Mutating a minibinder against a blue (type 1) copper domain

The target is a blue (type 1) copper domain-containing protein from unclassified Imperialibacter, a relative of the small copper proteins that carry electrons. The binder, a 63-residue minibinder, covers a patch made mostly of target loops, with a little strand at the edges. The patch mixes greasy side chains with a histidine and a few charged groups. Structures and outcomes alike are computed here; none of it has been measured.

Target sequence: MILLLTLAVLNSCSDEKKEPPPTAVGHESIGESIDPTQTDSALRNTDTYHTVVIRQMEFSPAELKVNKGDTIAWINQDITEHDITELNEEKWSSSKLPAGASWSMVVSEGADYYCSIHVVMKGKLIIE
Starting binder: MFENMSDEEMIDYILYYTELLIKRGVKMDEEYYRKNLKNYPRRPLYYLLKAMYKEYEERKRKQ

Backbone model:
């Protein structure tokens, strides 16, 4: 009974050739916007007003706990356009949100949402 | 990482992951990307590729 490991080895690693080699090309100190001062726009939050930042093809925070009647504001800090679209039935949408623009709504129920332009960008509103 | 790729290489990989994700049930507009990604600046291409790679890897684990 000598079947195990052999299959994985025979296939080679061509399937993941899209991933660059793990050479330590640490440009981590340069092009990554890790400047602490860039977080100022994400800090405007109160008990009834919440901010979600759109940056680096992500919603931050990706999951947000809110109460019915709260206001949620999305701020597009990317240089590309995005939108905020309710996932299940597209019950609401910001329409296209250019770089630097913001959009807000009053929340009435929990929702999954996404960017309909870049569909891998996902977010969630959780009613408490 | 993806940092050493040209913009054209990044676009090619984004399109490649688009096809893979569609096969795994993600509803994506491949035509939109083929038409518009050439107009994206480099940093958006990088973060989009990174997000798509991450989504593909997560779906691979779930099988």
């Amino acid at each position: 009974m000598i079947l195990l490991l052999t299959l994985a080895v025979l296939n080679s690693c061509s399937d993941e050739k899209k991933e660059p080699p793990p050479t330590a090309v640490g440009h981590e100190s340069i092009g990554e916007s890790i400047d602490p001062t860039q977080t100022d726009s994400a800090l405007r939050n109160t008990d009834t007003y919440h901010t979600v930042v759109i940056r680096q093809m992500e919603f931050s925070p990706a999951e947000l706990k809110v109460n019915k009647g709260d206001t949620i504001a999305w701020i597009n800090q990317d240089i590309t356009e995005h939108d905020i679209t309710e996932l299940n039935e597209e019950k609401w949408s910001s329409s296209k949100l250019p770089a630097g623009a913001s959009w807000s709504m009053v929340v009435s129920e929990g929702a999954d949402y996404y960017c309909s332009i870049h569909v891998v960008m996902k977010g969630k509103l959780i009613i408490e | 990482m993806f940092e050493n790729m040209s913009d054209e290489e990044m676009i090619d990989y984004i399109l490649y992951y688009t096809e893979l994700l569609i096969k795994r049930g993600v509803k994506m507009d491949e035509e939109y990307y083929r038409k518009n990604l050439k107009n994206y600046p480099r940093r958006p291409l990088y973060y989009l590729l990174k997000a798509m790679y991450k989504e593909y890897e997560e779906r691979k684990r779930k099988q």

On the target, the patch comprises Gln56 to Glu58, Asp78 to Glu81, Ile117 to Val120 and Lys122. The starting binder meets it mainly with helix 2, the loop after it and helix 3. Tyr40 and Pro41 lie over Thr80, His118 and Ile79, Leu48 and Met52 cover Met57, His118 and Val120, and Glu55 pairs with Lys122. Each trial below is compared with the baseline, meaning the best design so far.

1. Put simply, Y47G is predicted to make this binder stick to the target far less tightly, so the baseline stays. Tyr47, on binder helix 3, hydrogen-bonds to target Gln56 and lies against Gln56 and Met57. With Gly47 the model finds no binding arrangement it trusts. Glycine has no side chain to replace either contact, which probably explains much of the loss.

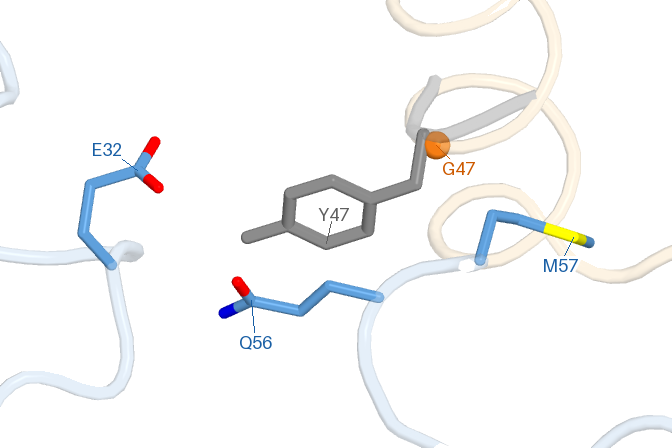
Close-up of Y47G, with the old side chain in gray, the new one in orange, and target residues Glu32, Gln56 and Met57 in blue. Dashes in these pictures mark polar contacts in a single prediction; only those that persist from model to model count as bonds in the text.

2. For binding to the target, E55Q is predicted to be strongly detrimental, and the baseline is unchanged. Glu55, further along helix 3, forms a salt bridge with target Lys122 and rests against Val120. Gln55 is almost the same size but carries no charge, and the predicted pose becomes unreliable. The likely reason is the lost charge pairing with the lysine.

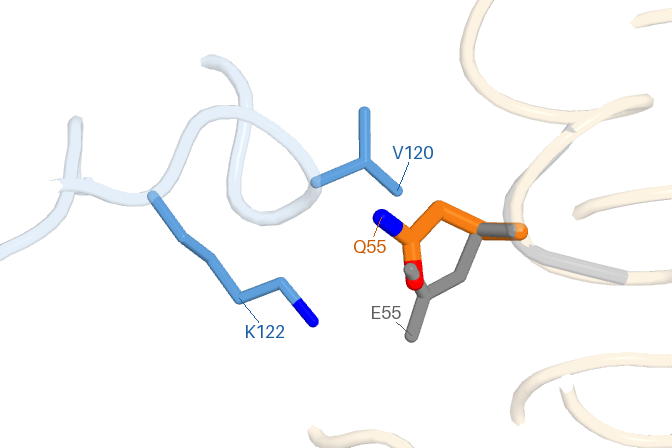
Close-up of E55Q, with target residues Val120 and Lys122.

3. When introduced into this binder, Y33N is predicted to impair binding to the target severely, and Tyr33 is kept. In the baseline this helix 2 tyrosine hydrogen-bonds to the backbone of target Ile117. The model cannot place the Asn33 version with confidence. Asparagine is polar too, but it is much smaller and has no aromatic ring, so it may not span the same gap.

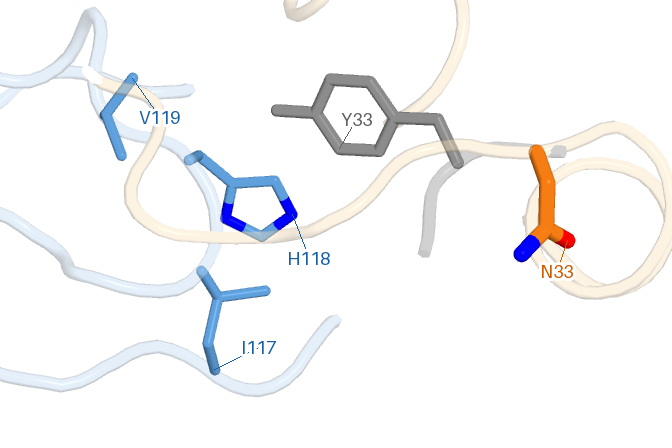
Close-up of Y33N, with target residues Ile117, His118 and Val119.

4. Put simply, Y13W is predicted to make this binder stick to the target about as tightly as before, so it is not carried forward. Tyr13, on helix 1, lies against target Lys18. Trp13 has no lasting contact with the target, and the pose moves somewhat. The contact with Lys18 therefore seems to contribute little.

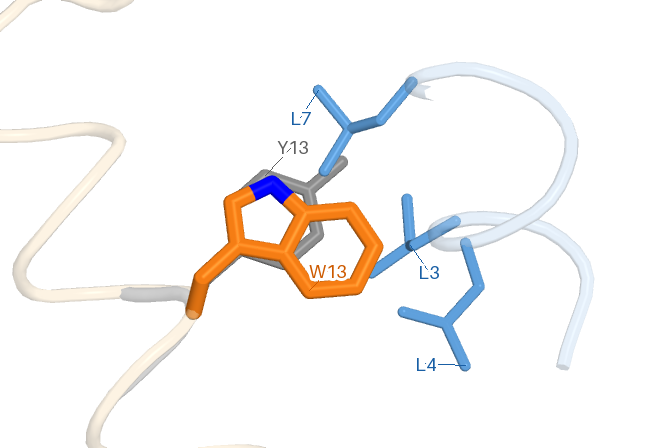
Close-up of Y13W, with target residues Leu3, Leu4 and Leu7.

5. For binding to the target, L48V is predicted to be strongly detrimental, and the baseline holds. Leu48, on the inner face of helix 3, sits against target Met57 and His118. With Val48 no dependable pose emerges. Valine is also greasy but shorter, so it probably fills the space beside those two residues less well.

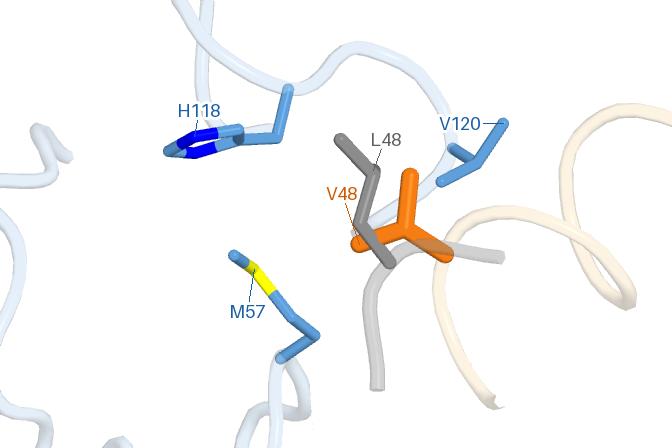
Close-up of L48V, with target residues Met57, His118 and Val120.

6. When introduced into this binder, E55W is predicted to impair binding to the target severely, and Glu55 stays. This is the residue that pairs with target Lys122 and touches Val120. Trp55 offers a large aromatic surface but no negative charge, and the model loses confidence in the complex. As with glutamine here, the missing charge is a reasonable suspect; tryptophan's bulk may add to the problem.

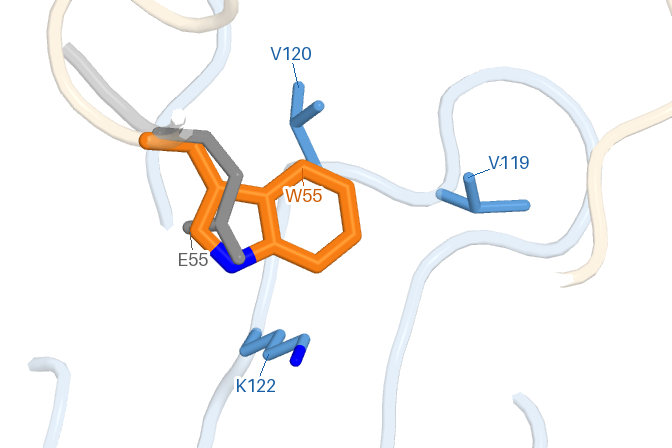
Close-up of E55W, with target residues Val119, Val120 and Lys122.

7. Put simply, L48I is predicted to make this binder stick to the target far less tightly, and the baseline remains. Leu48 again starts out against target Met57 and His118, and again the replacement leaves no trustworthy pose. Isoleucine is as large and as greasy as leucine but branches closer to the backbone. Together with the valine result, this suggests that side-chain shape matters here, not greasiness alone.

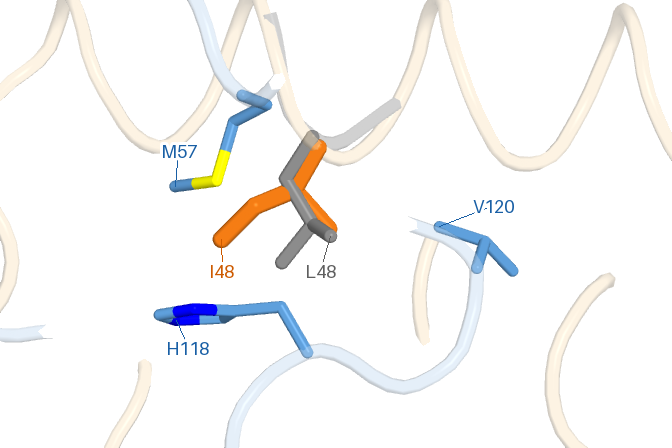
Close-up of L48I, with target residues Met57, His118 and Val120.

8. For binding to the target, Y13R + R43H is predicted to be strongly detrimental, and neither mutation is kept. Tyr13 lies against target Lys18, while Arg43, at the start of helix 3, has no lasting target contact. The double mutant has no reliable pose. Arg13 would put a positive charge near a lysine, which may hurt, but the two mutations came together and the blame cannot be divided.

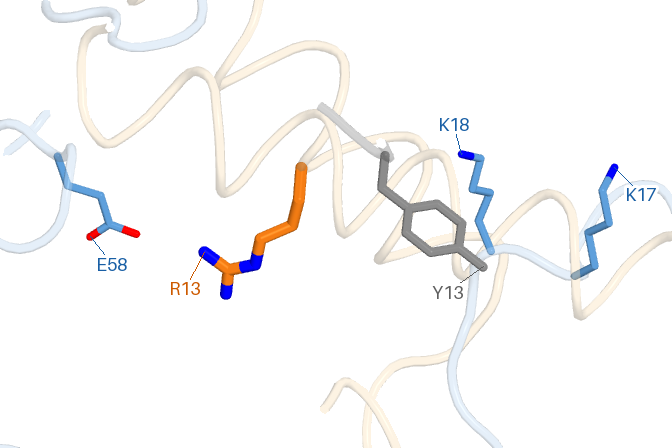
Close-up of Y13R from the double mutant, with target residues Lys17, Lys18 and Glu58.

9. When introduced into this binder, R43Q is predicted to improve binding to the target, and it becomes part of the baseline. Arg43 makes no steady contact beforehand; Gln43 only grazes target Ile79, and the pose shifts. So slight a touch hardly accounts for the gain. Removing a positive charge may help, but the contacts do not show how.

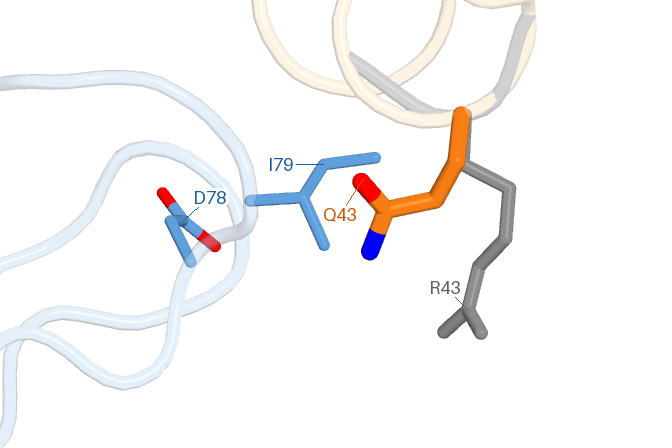
Close-up of R43Q, with target residues Asp78 and Ile79.

10. Put simply, M28E + Y47N is predicted to make this binder stick to the target more tightly, and both mutations join R43Q in the baseline. Met28, in the loop before helix 2, lies against target Val119; Glu28 keeps that contact and adds a hydrogen bond to the Val119 backbone. Tyr47 gives up its contacts with Gln56 and Met57, while Asn47 hydrogen-bonds to the Gln56 backbone. The whole pose differs, too. The new polar contacts may contribute, but this trial cannot say which mutation matters more.

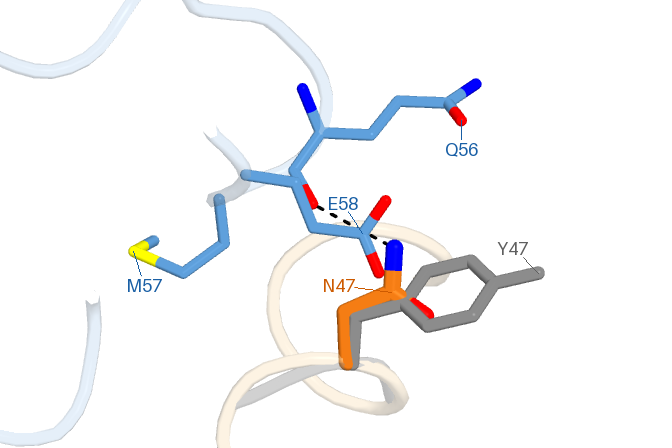
Close-up of Y47N from the double mutant, with target residues Gln56, Met57 and Glu58.

11. For binding to the target, P41M is predicted to be detrimental, and Pro41 is retained. This loop proline rests against target Ile79. Met41 has no stable contact, the pose shifts, and neighboring Tyr40 loses its packing against His118. Methionine is greasy but far more flexible than proline, so the loop may no longer hold Tyr40 as well.

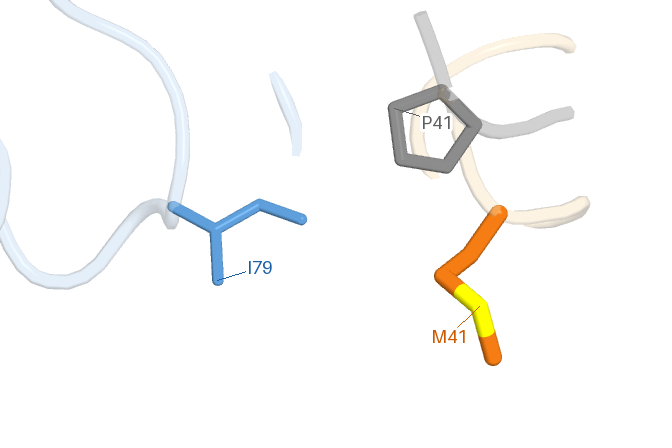
Close-up of P41M, with target residue Ile79.

12. When introduced into this binder, Y17H + E19L is predicted to impair binding to the target severely, and the baseline stands. Both residues are on helix 1, and neither has a steady target contact beforehand. The mutant yields no convincing pose. The contacts do not explain the loss, and the pairing hides which mutation is responsible.

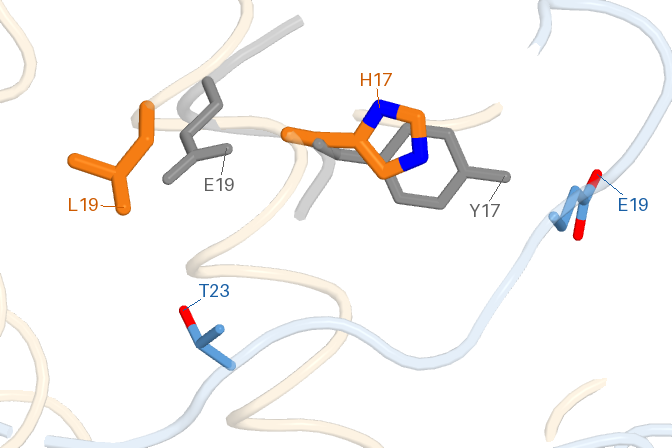
Close-up of Y17H + E19L, with target residues Glu19 and Thr23.

13. Put simply, E28L is predicted to make this binder stick to the target far less tightly, so Glu28 remains. In the current baseline, Glu28 hydrogen-bonds to the backbone of target Val119 and also packs against that residue. Leu28 could still offer greasy contact but cannot make the hydrogen bond, and the pose is no longer dependable. That lost polar contact is the likeliest cause.

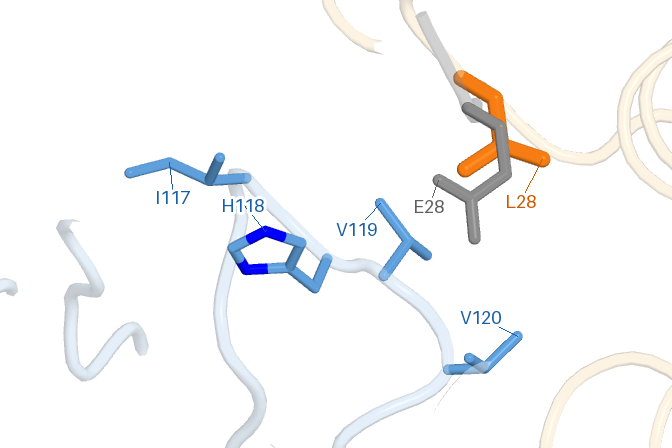
Close-up of E28L, with target residues Ile117, His118, Val119 and Val120.

14. For binding to the target, I14V is predicted to be neutral, and the baseline is left alone. Ile14, on helix 1, has no steady target contact, and neither does Val14. The pose shifts a little and Leu48 gains contact with target His118, yet the prediction barely moves. Trading one greasy residue for a slightly smaller one away from the interface seems to be tolerated.

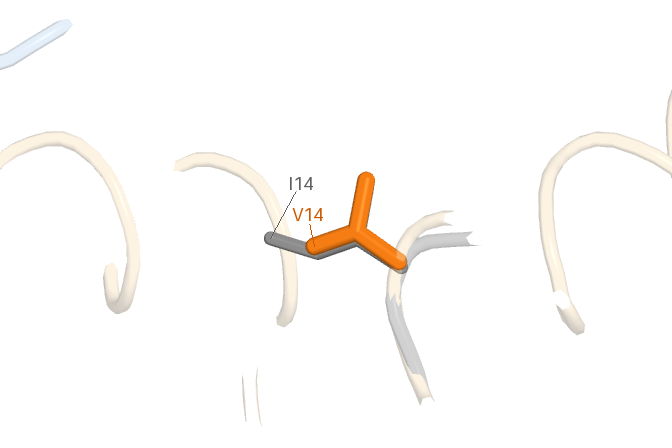
Close-up of I14V, where no target residue is close enough to be drawn.

15. When introduced into this binder, K27P is predicted to impair binding to the target severely, and Lys27 is kept. This loop residue only brushes target Val119, so the lost contact is too small to explain the result. With Pro27 the model settles on no firm pose. Proline restricts the backbone, which may disturb the loop that presents neighboring Glu28.

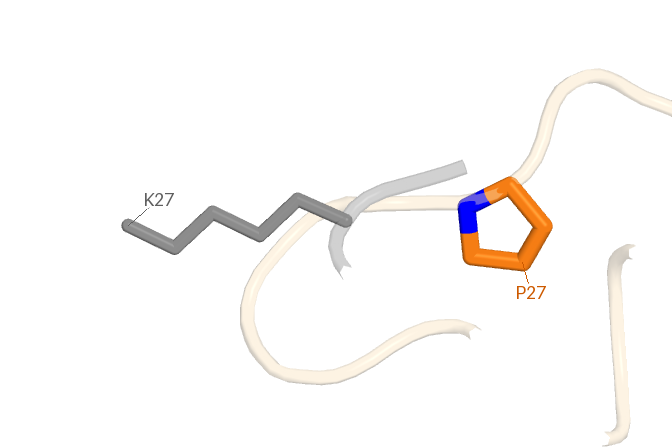
Close-up of K27P, where no target residue is close enough to be drawn.

16. Put simply, Y17W is predicted to make this binder stick to the target far less tightly, and the baseline is unchanged. Tyr17, on helix 1, has no steady target contact, and the Trp17 version has no pose the model trusts. Tryptophan is aromatic as well, but bulkier, and may fit its surroundings poorly. The contacts themselves offer no explanation.

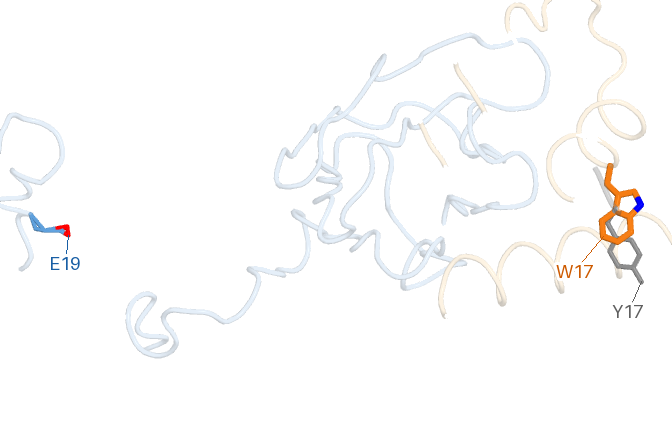
Close-up of Y17W, with target residue Glu19.

17. For binding to the target, P44N is predicted to be beneficial, and it enters the baseline. Pro44, near the start of helix 3, packs against target Gln56 and Met57. Asn44 keeps both contacts and adds a hydrogen bond to Asp78, while the pose shifts. A polar side chain that proline lacks is a plausible source of the gain.

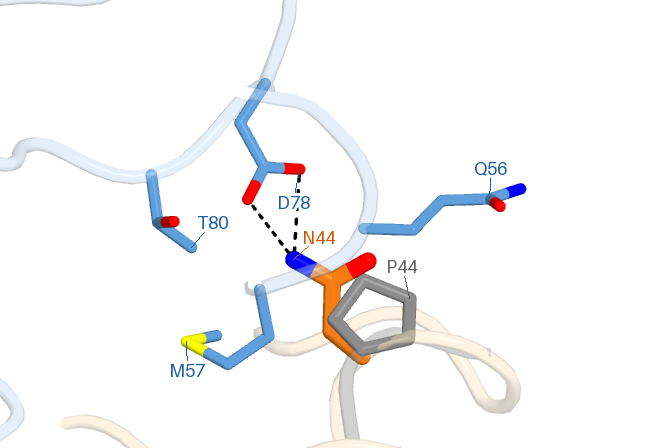
Close-up of P44N, with target residues Gln56, Met57, Asp78 and Thr80.

The last baseline is the best design overall. It carries M28E, R43Q, P44N and Y47N, and is predicted to bind far better than the starting binder, with a confidently modelled interface.

Final binder: MFENMSDEEMIDYILYYTELLIKRGVKEDEEYYRKNLKNYPRQNLYNLLKAMYKEYEERKRKQ

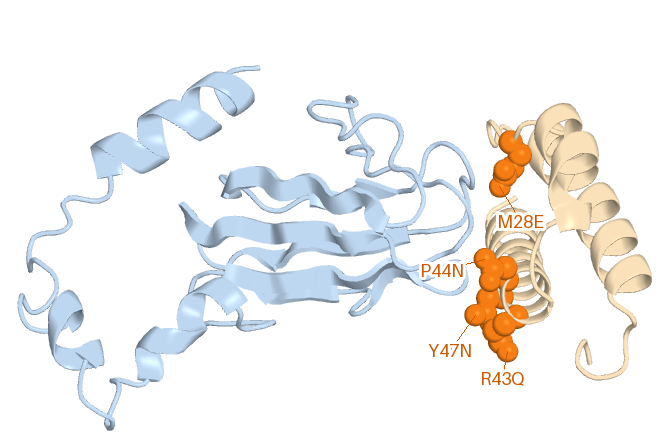
The whole final complex, with the target in pale blue, the binder in pale orange, and the side chains that differ from the start as orange spheres.

So what does this target want from a binder? The predictions favor a greasy core framed by well-placed polar contacts. Leucine at 48 suits Met57, and both branched replacements fail. Position 55 calls for a negative charge facing Lys122; neither a neutral look-alike nor a large aromatic substitutes. Tyrosine is favored over asparagine at 33, and proline over methionine at 41, beside Ile79. Tyr40 and Met52 also cover the target, at His118 and Val120 among others, but were never mutated.

Around that core, side chains that can hydrogen-bond look useful. Asparagine at 44 reaches Asp78. Glutamate at 28 reaches the loop backbone at Val119 and Val120, and leucine fails there in the later baseline. Asparagine at 47 reaches the Gln56 backbone, whereas glycine fails in the original background; its own share of the gain is unproven, because it arrived with M28E. Glutamine at 43 is favored over arginine, for reasons the contacts leave open.

The predictions advise against removing the charge at 55, reshaping Leu48, or placing proline at 27. They also urge caution at Tyr17, which matters despite having no steady contact with the target. Helix 1 is not uniformly sensitive, though: Y13W and I14V change little.